The target is a CHRD domain-containing protein from an Acidobacteriota bacterium.

Target sequence, possibly a single domain: MMARTRQPATGTMVHGLAVWGVLGLFVGTPHAQDEEQFRGRLSVLPVDFATAPTMSGSGEAHATFADSMLVVTGRFEGLSSRATVAHLHRAPPARRGPVAFTLEVTSGISGTVGGTFELNPAETRTLRESGYYVQIHTETNDAGEIRGWLMPR

Starting minibinder: DDKEVLEEADKLKYYMEYDDPDDISDEEIEDVLNAARKLRKVLKKSSDKSPIMKYVRKVLRAFLRQYFGID

The predicted pose of the binder on its target:
């Protein structure tokens, strides 16, 4: 796809004064009420035959998207060494891609992963096209150990 | 044949490791999907637990989960 579509100015309008419960009074600001759901199974990264036995782990990630806010939660277990960092990466399903967002992750062989992000329109389109994957990196496998795509439910 | 099975698994592995975010041709996608179909057929007929077949099952499973979202 060779289209050079200029993204519109980012949605820098944040919900700065929005608190829980106050969002029910939407004066002058359009608000999407439908919550979109996404799910991804985390599995070991593809490795060559020689290195496959040294990588392990599994997990599951869930995400909800509403009002320009993506909320990611997830769990993992059975890593070869403790988790060090986790990301959302941008790529078509089953392909590698660059870091898009940093997630919080439990420092351990098992634990949780998650984060909350405000998405602009381009990022929202990417999400809806299954263009984000969760990846967990570990001490032994600093380039990544498990990953999985957030797919619409 | 182990050599042919590894060649098909390499197509899946290469697809998953390639990090060019540009266009993926319909032909490239179809070639990878054909490789996955061939491996599913071979693995359905086989109970072979050799290290090569274990590796190929792992690669196929990773692809199916990542491409189709299969649990």
């Amino acid at each position: 796809m060779m289209a050079r579509t200029r993204q519109p100015a980012t949605g820098t309008m944040v919900h700065g004064l929005a608190v829980w419960g106050v969002l029910g009074l939407f004066v002058g600001t359009p608000h999407a009420q439908d919550e979109e759901q996404f799910r991804g199974r985390l599995s070991v990264l593809p490795v060559d035959f020689a290195t496959a036995p040294t990588m392990s782990g599994s997990g599951e990630a869930h995400a909800t998207f509403a009002d320009s806010m993506l909320v990611v939660t997830g769990r993992f277990e059975g890593l070869s060494s403790r988790a060090t960092v986790a990301h959302l990466h941008r790529a078509p399903p089953a392909r590698r891609g660059p870091v898009a967002f940093t997630l919080e992750v439990t420092s351990g062989i098992s634990g949780t992963v998650g984060g909350t992000f405000e998405l602009n329109p381009a990022e929202t389109r990417t999400l809806r096209e299954s263009g984000y994957y969760v990846q967990i990196h570990t001490e032994t496998n600093d380039a990544g150990e498990i990953r999985g795509w957030l797919m619409p439910r | 044949d182990d050599k042919e099975v590894l060649e098909e698994a390499d197509k899946l592995k290469y697809y998953m490791e390639y990090d060019d975010p540009d266009d993926i041709s319909d032909e490239e996608i179809e070639d990878v999907l054909n490789a996955a179909r061939k491996l599913r057929k071979v693995l359905k007929k086989s109970s072979d637990k050799s290290p090569i077949m274990k590796y190929v099952r792992k690669v196929l499973r990773a692809f199916l989960r990542q491409y189709f979202g299969i649990d």

All structures here are modelled, and every statement about binding is a prediction drawn from those models rather than a measurement.

Round 1 tries M16I, and predicted binding is sharply reduced. In the starting design, which is the baseline for now, M16 in the binder's first helix lies against target P46 and A94 while its backbone hydrogen-bonds to target R147. With isoleucine, the binder cannot be placed reliably. Both residues are hydrophobic, so shape may be the problem: methionine is slender and flexible, whereas isoleucine branches next to the backbone.

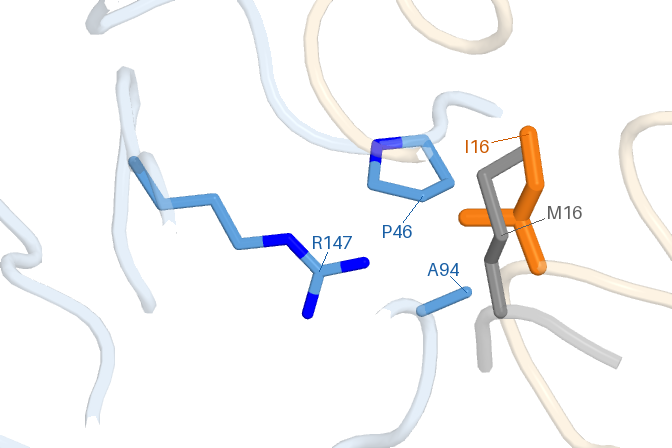
M16I beside target P46, A94 and R147, with the old side chain gray, the new one orange and target residues blue. In every panel, a dashed line is a polar contact in that particular model; the text goes by what most predictions agree on, which may be fewer bonds.

In round 2, Y67V makes the modelled interaction much weaker. Y67, in the binder's third helix, rests on target A94, and the valine variant has no dependable docking arrangement. A short, branched side chain probably cannot replace the broad surface of the ring.

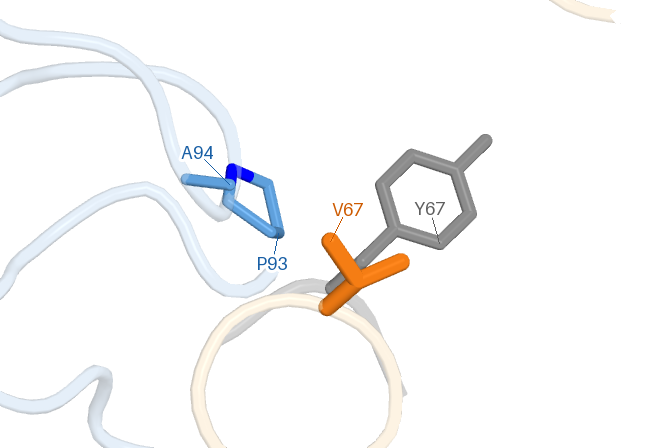
Y67V with target P93 and A94.

A62R, in round 3, is expected to hurt badly. A62 in the third helix only grazes target V44, and with arginine the model fails to settle on a complex. A long, positive side chain may be too bulky here, and could also be repelled by target R147.

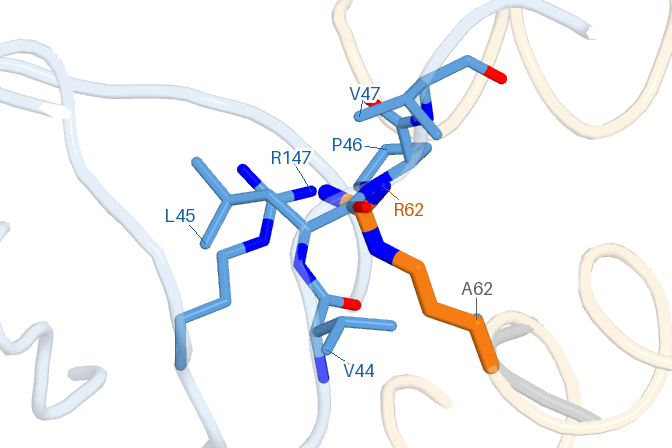
A62R laid onto the earlier design's pose, with target V44, L45, P46, V47 and R147.

Round 4 swaps in E17H, and predicted binding is reduced. E17, in the first helix, brushes target P46, V47 and R96. Histidine sits more closely against P46 and its backbone hydrogen-bonds to R96, while binder Y15 gains a backbone hydrogen bond to target R95. These gains do not explain the decline, though losing a negative charge near R96 might. The starting design remains the baseline.

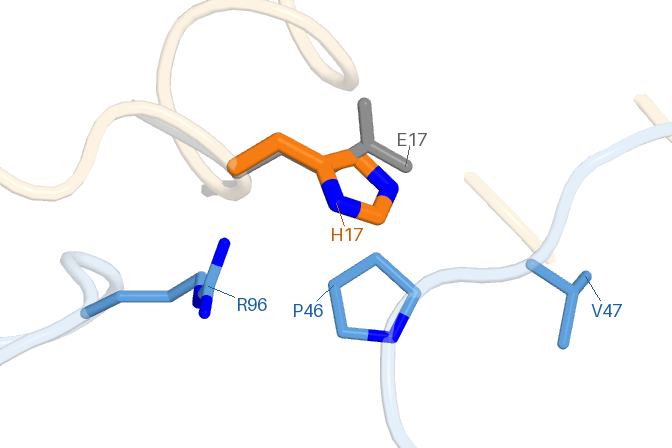
E17H with target P46, V47 and R96.

With V5I/I29V in round 5, the modelled interaction gets stronger. These positions, in the first and second helices, make no steady target contact before or after. Elsewhere, binder Y15 gains a backbone hydrogen bond to target R95 and binder P21 meets target G97, while binder D19 loses its packing and salt bridge with target R96. The swaps may adjust how the helices fit together, but their effects cannot be separated. Both enter the baseline.

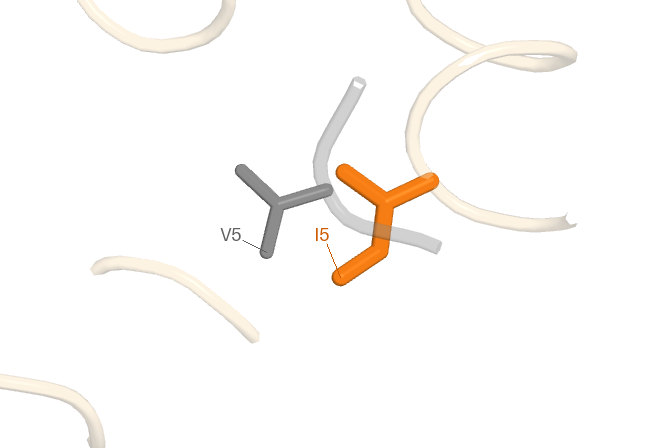
V5I, with no target residue close enough to be drawn.

Round 6 pairs D19E/K58Y, and predicted binding falls steeply. In the current baseline, loop residue D19 has only slight contact with target R96, as does third-helix K58 with target A52. The variant gives no trustworthy complex. One swap lengthens an acid and the other replaces a flexible, charged chain with a bulky ring; either could be responsible.

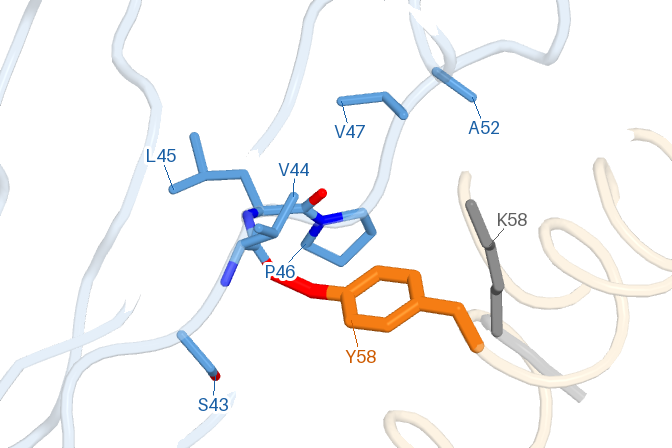
K58Y with target S43, V44, L45, P46, V47 and A52.

For K13D/P21E in round 7, the modelled interaction is far weaker. K13 in the first helix skims target V47, and P21 in the following loop nestles against target A91, G97 and P98. The variant's position on the target is uncertain. Removing proline may loosen the loop, and aspartate at 13 may be repelled by target D48, but neither idea is tested alone.

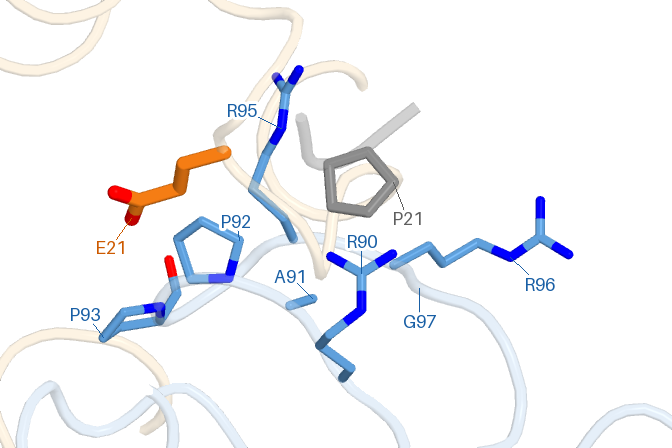
P21E laid onto the earlier design's pose, with target R90, A91, P92, P93, R95, R96 and G97.

Round 8 tests Y67T, which is expected to hurt considerably. Where tyrosine lies against target A94, threonine makes only glancing contact with target P93, A94 and M151. Binder M16 also loses target A94, and binder P21 loses target A91 and G97. New contacts from binder Y18, Y55 and K58 evidently do not compensate. Together with Y67V, this suggests that a small branched residue is inadequate here, whether polar or not.

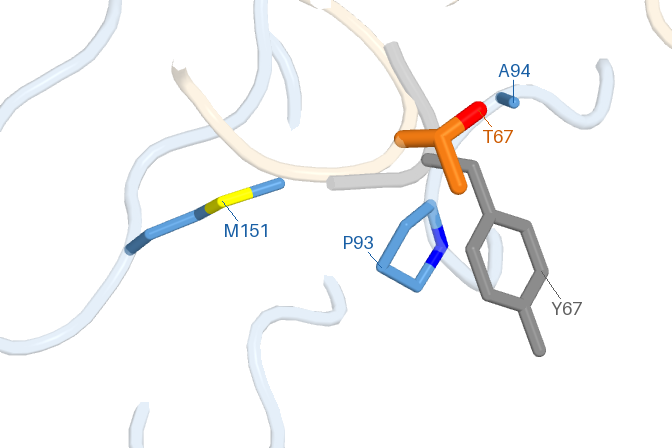
Y67T with target P93, A94 and M151.

Y15Q/Q66F follows in round 9, and predicted binding is greatly reduced. Y15 in the first helix covers target A94 and R95, with a backbone hydrogen bond to R95. Q66 in the third helix fits against target A94, R147 and W149 and hydrogen-bonds to R147. The variant cannot be docked with any certainty. Glutamine lacks the ring of Y15, and phenylalanine lacks the hydrogen-bonding amide of Q66, so both are plausible causes.

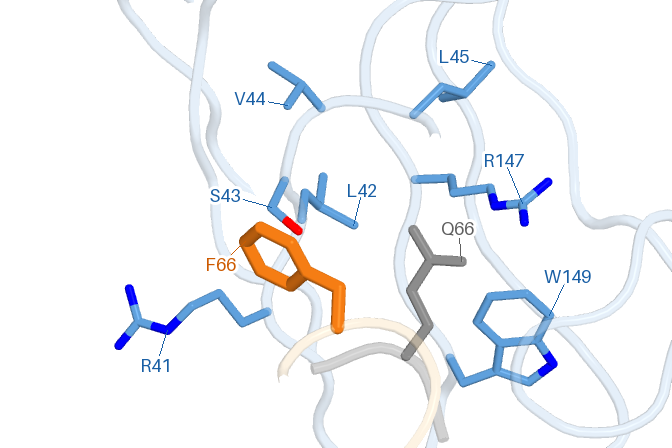
Q66F laid onto the earlier design's pose, with target R41, L42, S43, V44, L45, R147 and W149.

In round 10, the modelled interaction gets much weaker with M16V. Methionine's contacts with target P46, A94 and R147 again give way to an unresolved complex. Valine is smaller than isoleucine but shares its branch next to the backbone, which supports the idea that this shape fits poorly at 16.

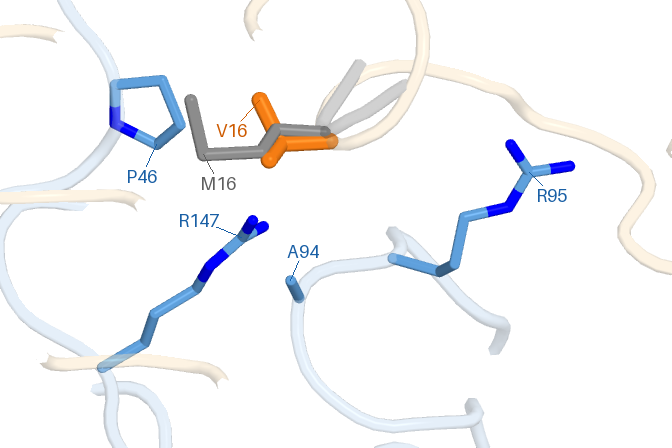
M16V laid onto the earlier design's pose, with target P46, A94, R95 and R147.

Round 11 makes the single swap Y15E, and predicted binding drops heavily. The ring that lies across target A94 and R95 is gone, and no reliable arrangement emerges. Glutamate could in principle pair with R95, so the result suggests that aromatic surface matters more here than complementary charge. It also shows that losing Y15 is costly without any change at Q66.

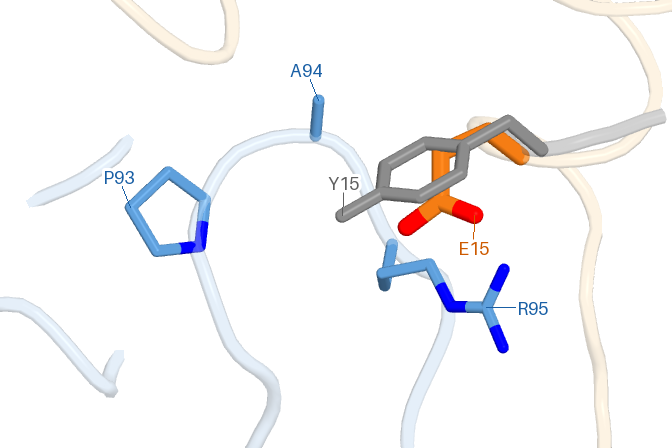
Y15E laid onto the earlier design's pose, with target P93, A94 and R95.

Round 12 combines M16D/A62S, and predicted binding is improved. D16 keeps the contact with target P46 and trades target A94 for R96, hydrogen-bonding to the R96 backbone through both its own backbone and its side chain. It also forms a salt bridge with target R147. S62 touches target V44 and hydrogen-bonds to its backbone, where alanine had no steady contact.

Nearby, binder L6 gains target F49 and binder Y55 gains target V47. Binder P21 shifts from target A91 and G97 to P92, and binder D22 loses a salt bridge with target R90. Aspartate, like methionine, avoids the early branch of isoleucine and valine, and serine adds a hydroxyl without arginine's bulk. Both look well matched to their surroundings, but the credit belongs to the pair, which joins the baseline.

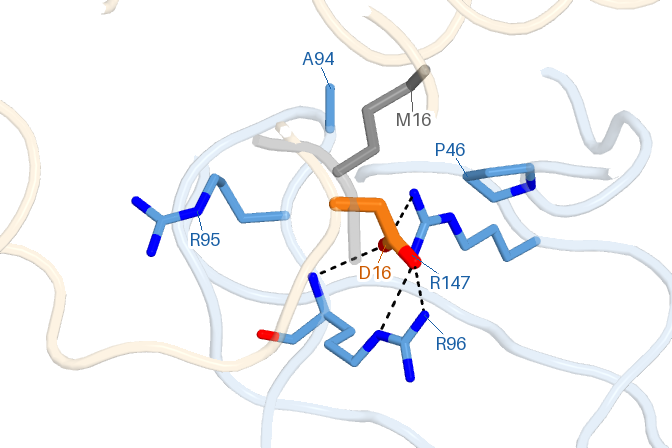
M16D with target P46, A94, R95, R96 and R147.

L12I, in round 13, is expected to help. Neither leucine nor isoleucine at this first-helix position holds a steady contact with the target. In the following loop, however, binder D22 regains its salt bridge with target R90, binder P21 moves from target P92 back to A91, and binder I24 takes up P92. A change in the binder's internal packing may seat this loop better. The baseline now includes I12.

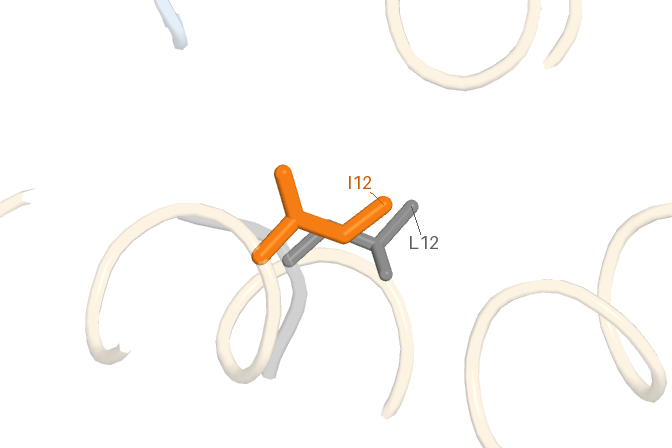
L12I, with no target residue close enough to be drawn.

Round 14 introduces E8M/R40Y, and the modelled interaction weakens markedly. These positions in the binder's first and second helices stay off the interface in both designs. Binder D16 gains a salt bridge and a further backbone hydrogen bond with target R96, but binder L6, K13 and I24 lose target F49, P46 and P92, respectively. Replacing charged residues with more hydrophobic ones may disturb the helical bundle, though the contacts do not establish a cause.

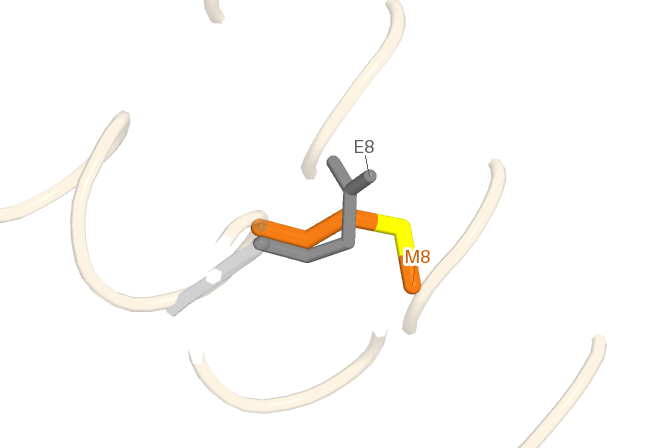
E8M, with no target residue close enough to be drawn.

Predicted binding is much reduced by I24V/F68G in round 15. Loop residue I24 spans target P92 and R95, whereas the shorter valine reaches only R95. F68, near the end of the third helix, grazes target M151, and glycine has no steady contact. Binder Y15 loses its hydrogen bond to target R95, S62 its packing with target V44, and Q66 its hydrogen bond to the target S43 backbone. Both swaps remove hydrophobic bulk, and glycine may also fray the helix, so the blame cannot be assigned.

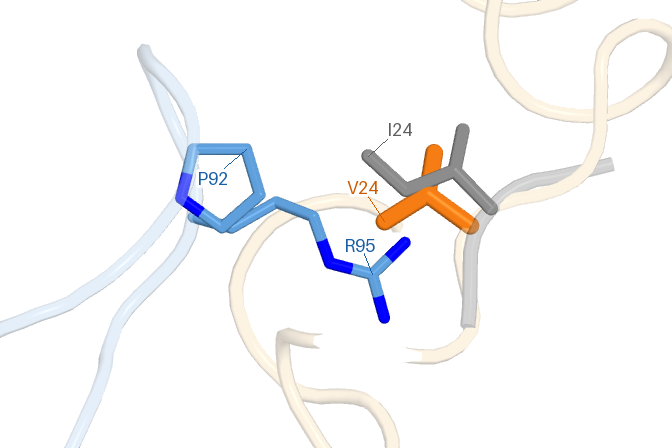
I24V with target P92 and R95.

Round 16 tries A9E, and the modelled interaction gets far weaker. A9 in the first helix has no steady target contact, yet with glutamate the model finds no convincing complex. No direct contact explains this; a larger, charged side chain may simply not fit within the binder's fold.

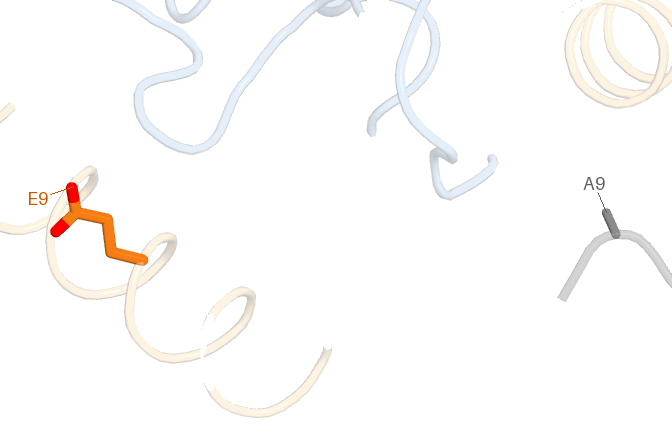
A9E laid onto the earlier design's pose, with no target residue close enough to be drawn.

P21N/R65F, in round 17, leaves predicted binding essentially unchanged. P21 touches target A91 and hydrogen-bonds to target R95 through its backbone. Asparagine instead touches target P92 and hydrogen-bonds to R95 and the R96 backbone. In the third helix, F65 keeps the contact with target R41 while removing the like-charge pairing. Binder D16 gains a salt bridge with target R96, but binder D20 and D22 lose their bonds to target R95 and R90. Gains and losses may cancel, and the baseline is kept.

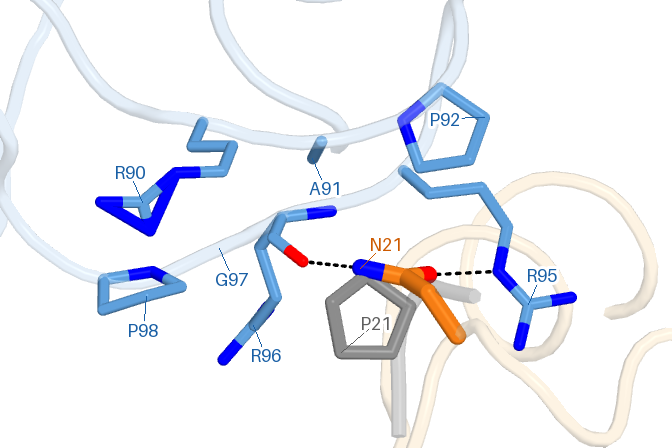
P21N with target R90, A91, P92, R95, R96, G97 and P98.

Round 18 tests D22G/F68R, and the pair is expected to hurt a great deal. Glycine removes the loop's salt bridge from D22 to target R90, while arginine at 68, like phenylalanine, only skims target M151. Binder P21 gains target P92, but binder D20 loses its backbone hydrogen bond to target R95. Rounds 12 and 17 tolerate losing the R90 bridge, so a floppier loop or the loss of the F68 ring may also contribute.

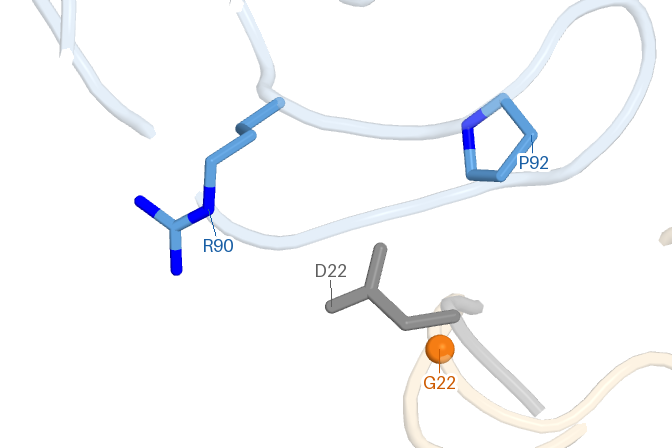
D22G with target R90 and P92.

The best design overall is the baseline from round 13, carrying V5I/L12I/M16D/I29V/A62S. Its predicted binding is far better than that of the starting design, and its interface is modelled with confidence.

Final sequence: DDKEILEEADKIKYYDEYDDPDDISDEEVEDVLNAARKLRKVLKKSSDKSPIMKYVRKVLRSFLRQYFGID

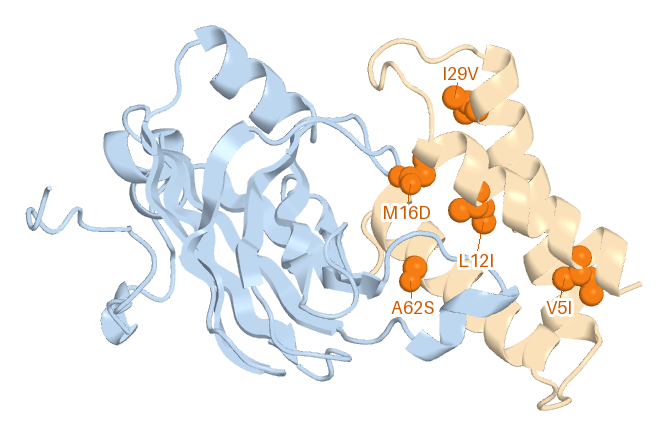
The whole final complex, with the target pale blue, the binder pale orange and the side chains that differ from the start as orange spheres.

Against this target, the predictions favor a binder that combines aromatic cover with well-placed polar groups. Around target A94 and R95, they favor keeping the rings of binder Y15 and Y67, supported by Y18, I24 and F63. On the target's F49 side, binder L6, P51, I52 and Y55 supply hydrophobic contact, although none is varied here.

The target's arginines and exposed backbone carry the polar part of the interface. The favored pairing is aspartate at binder 16, facing target R96 and R147, with a small serine at 62 bonding to the target V44 backbone. Binder Q66 provides an amide for target S43, V44 and R147. Binder D22 and E28 offer acids to target R90 and R95, and binder K13 offers a positive charge to target D48.

The predictions argue against isoleucine or valine at binder 16, valine or threonine at 67, arginine at 62, and glutamate at 9 or 15. Both pairs that remove binder F68 also fare poorly, though that position is never changed alone. Away from the interface, the models favor conservative hydrophobic swaps, namely L12I and the V5I/I29V pair, which may help by positioning the residues that do meet the target.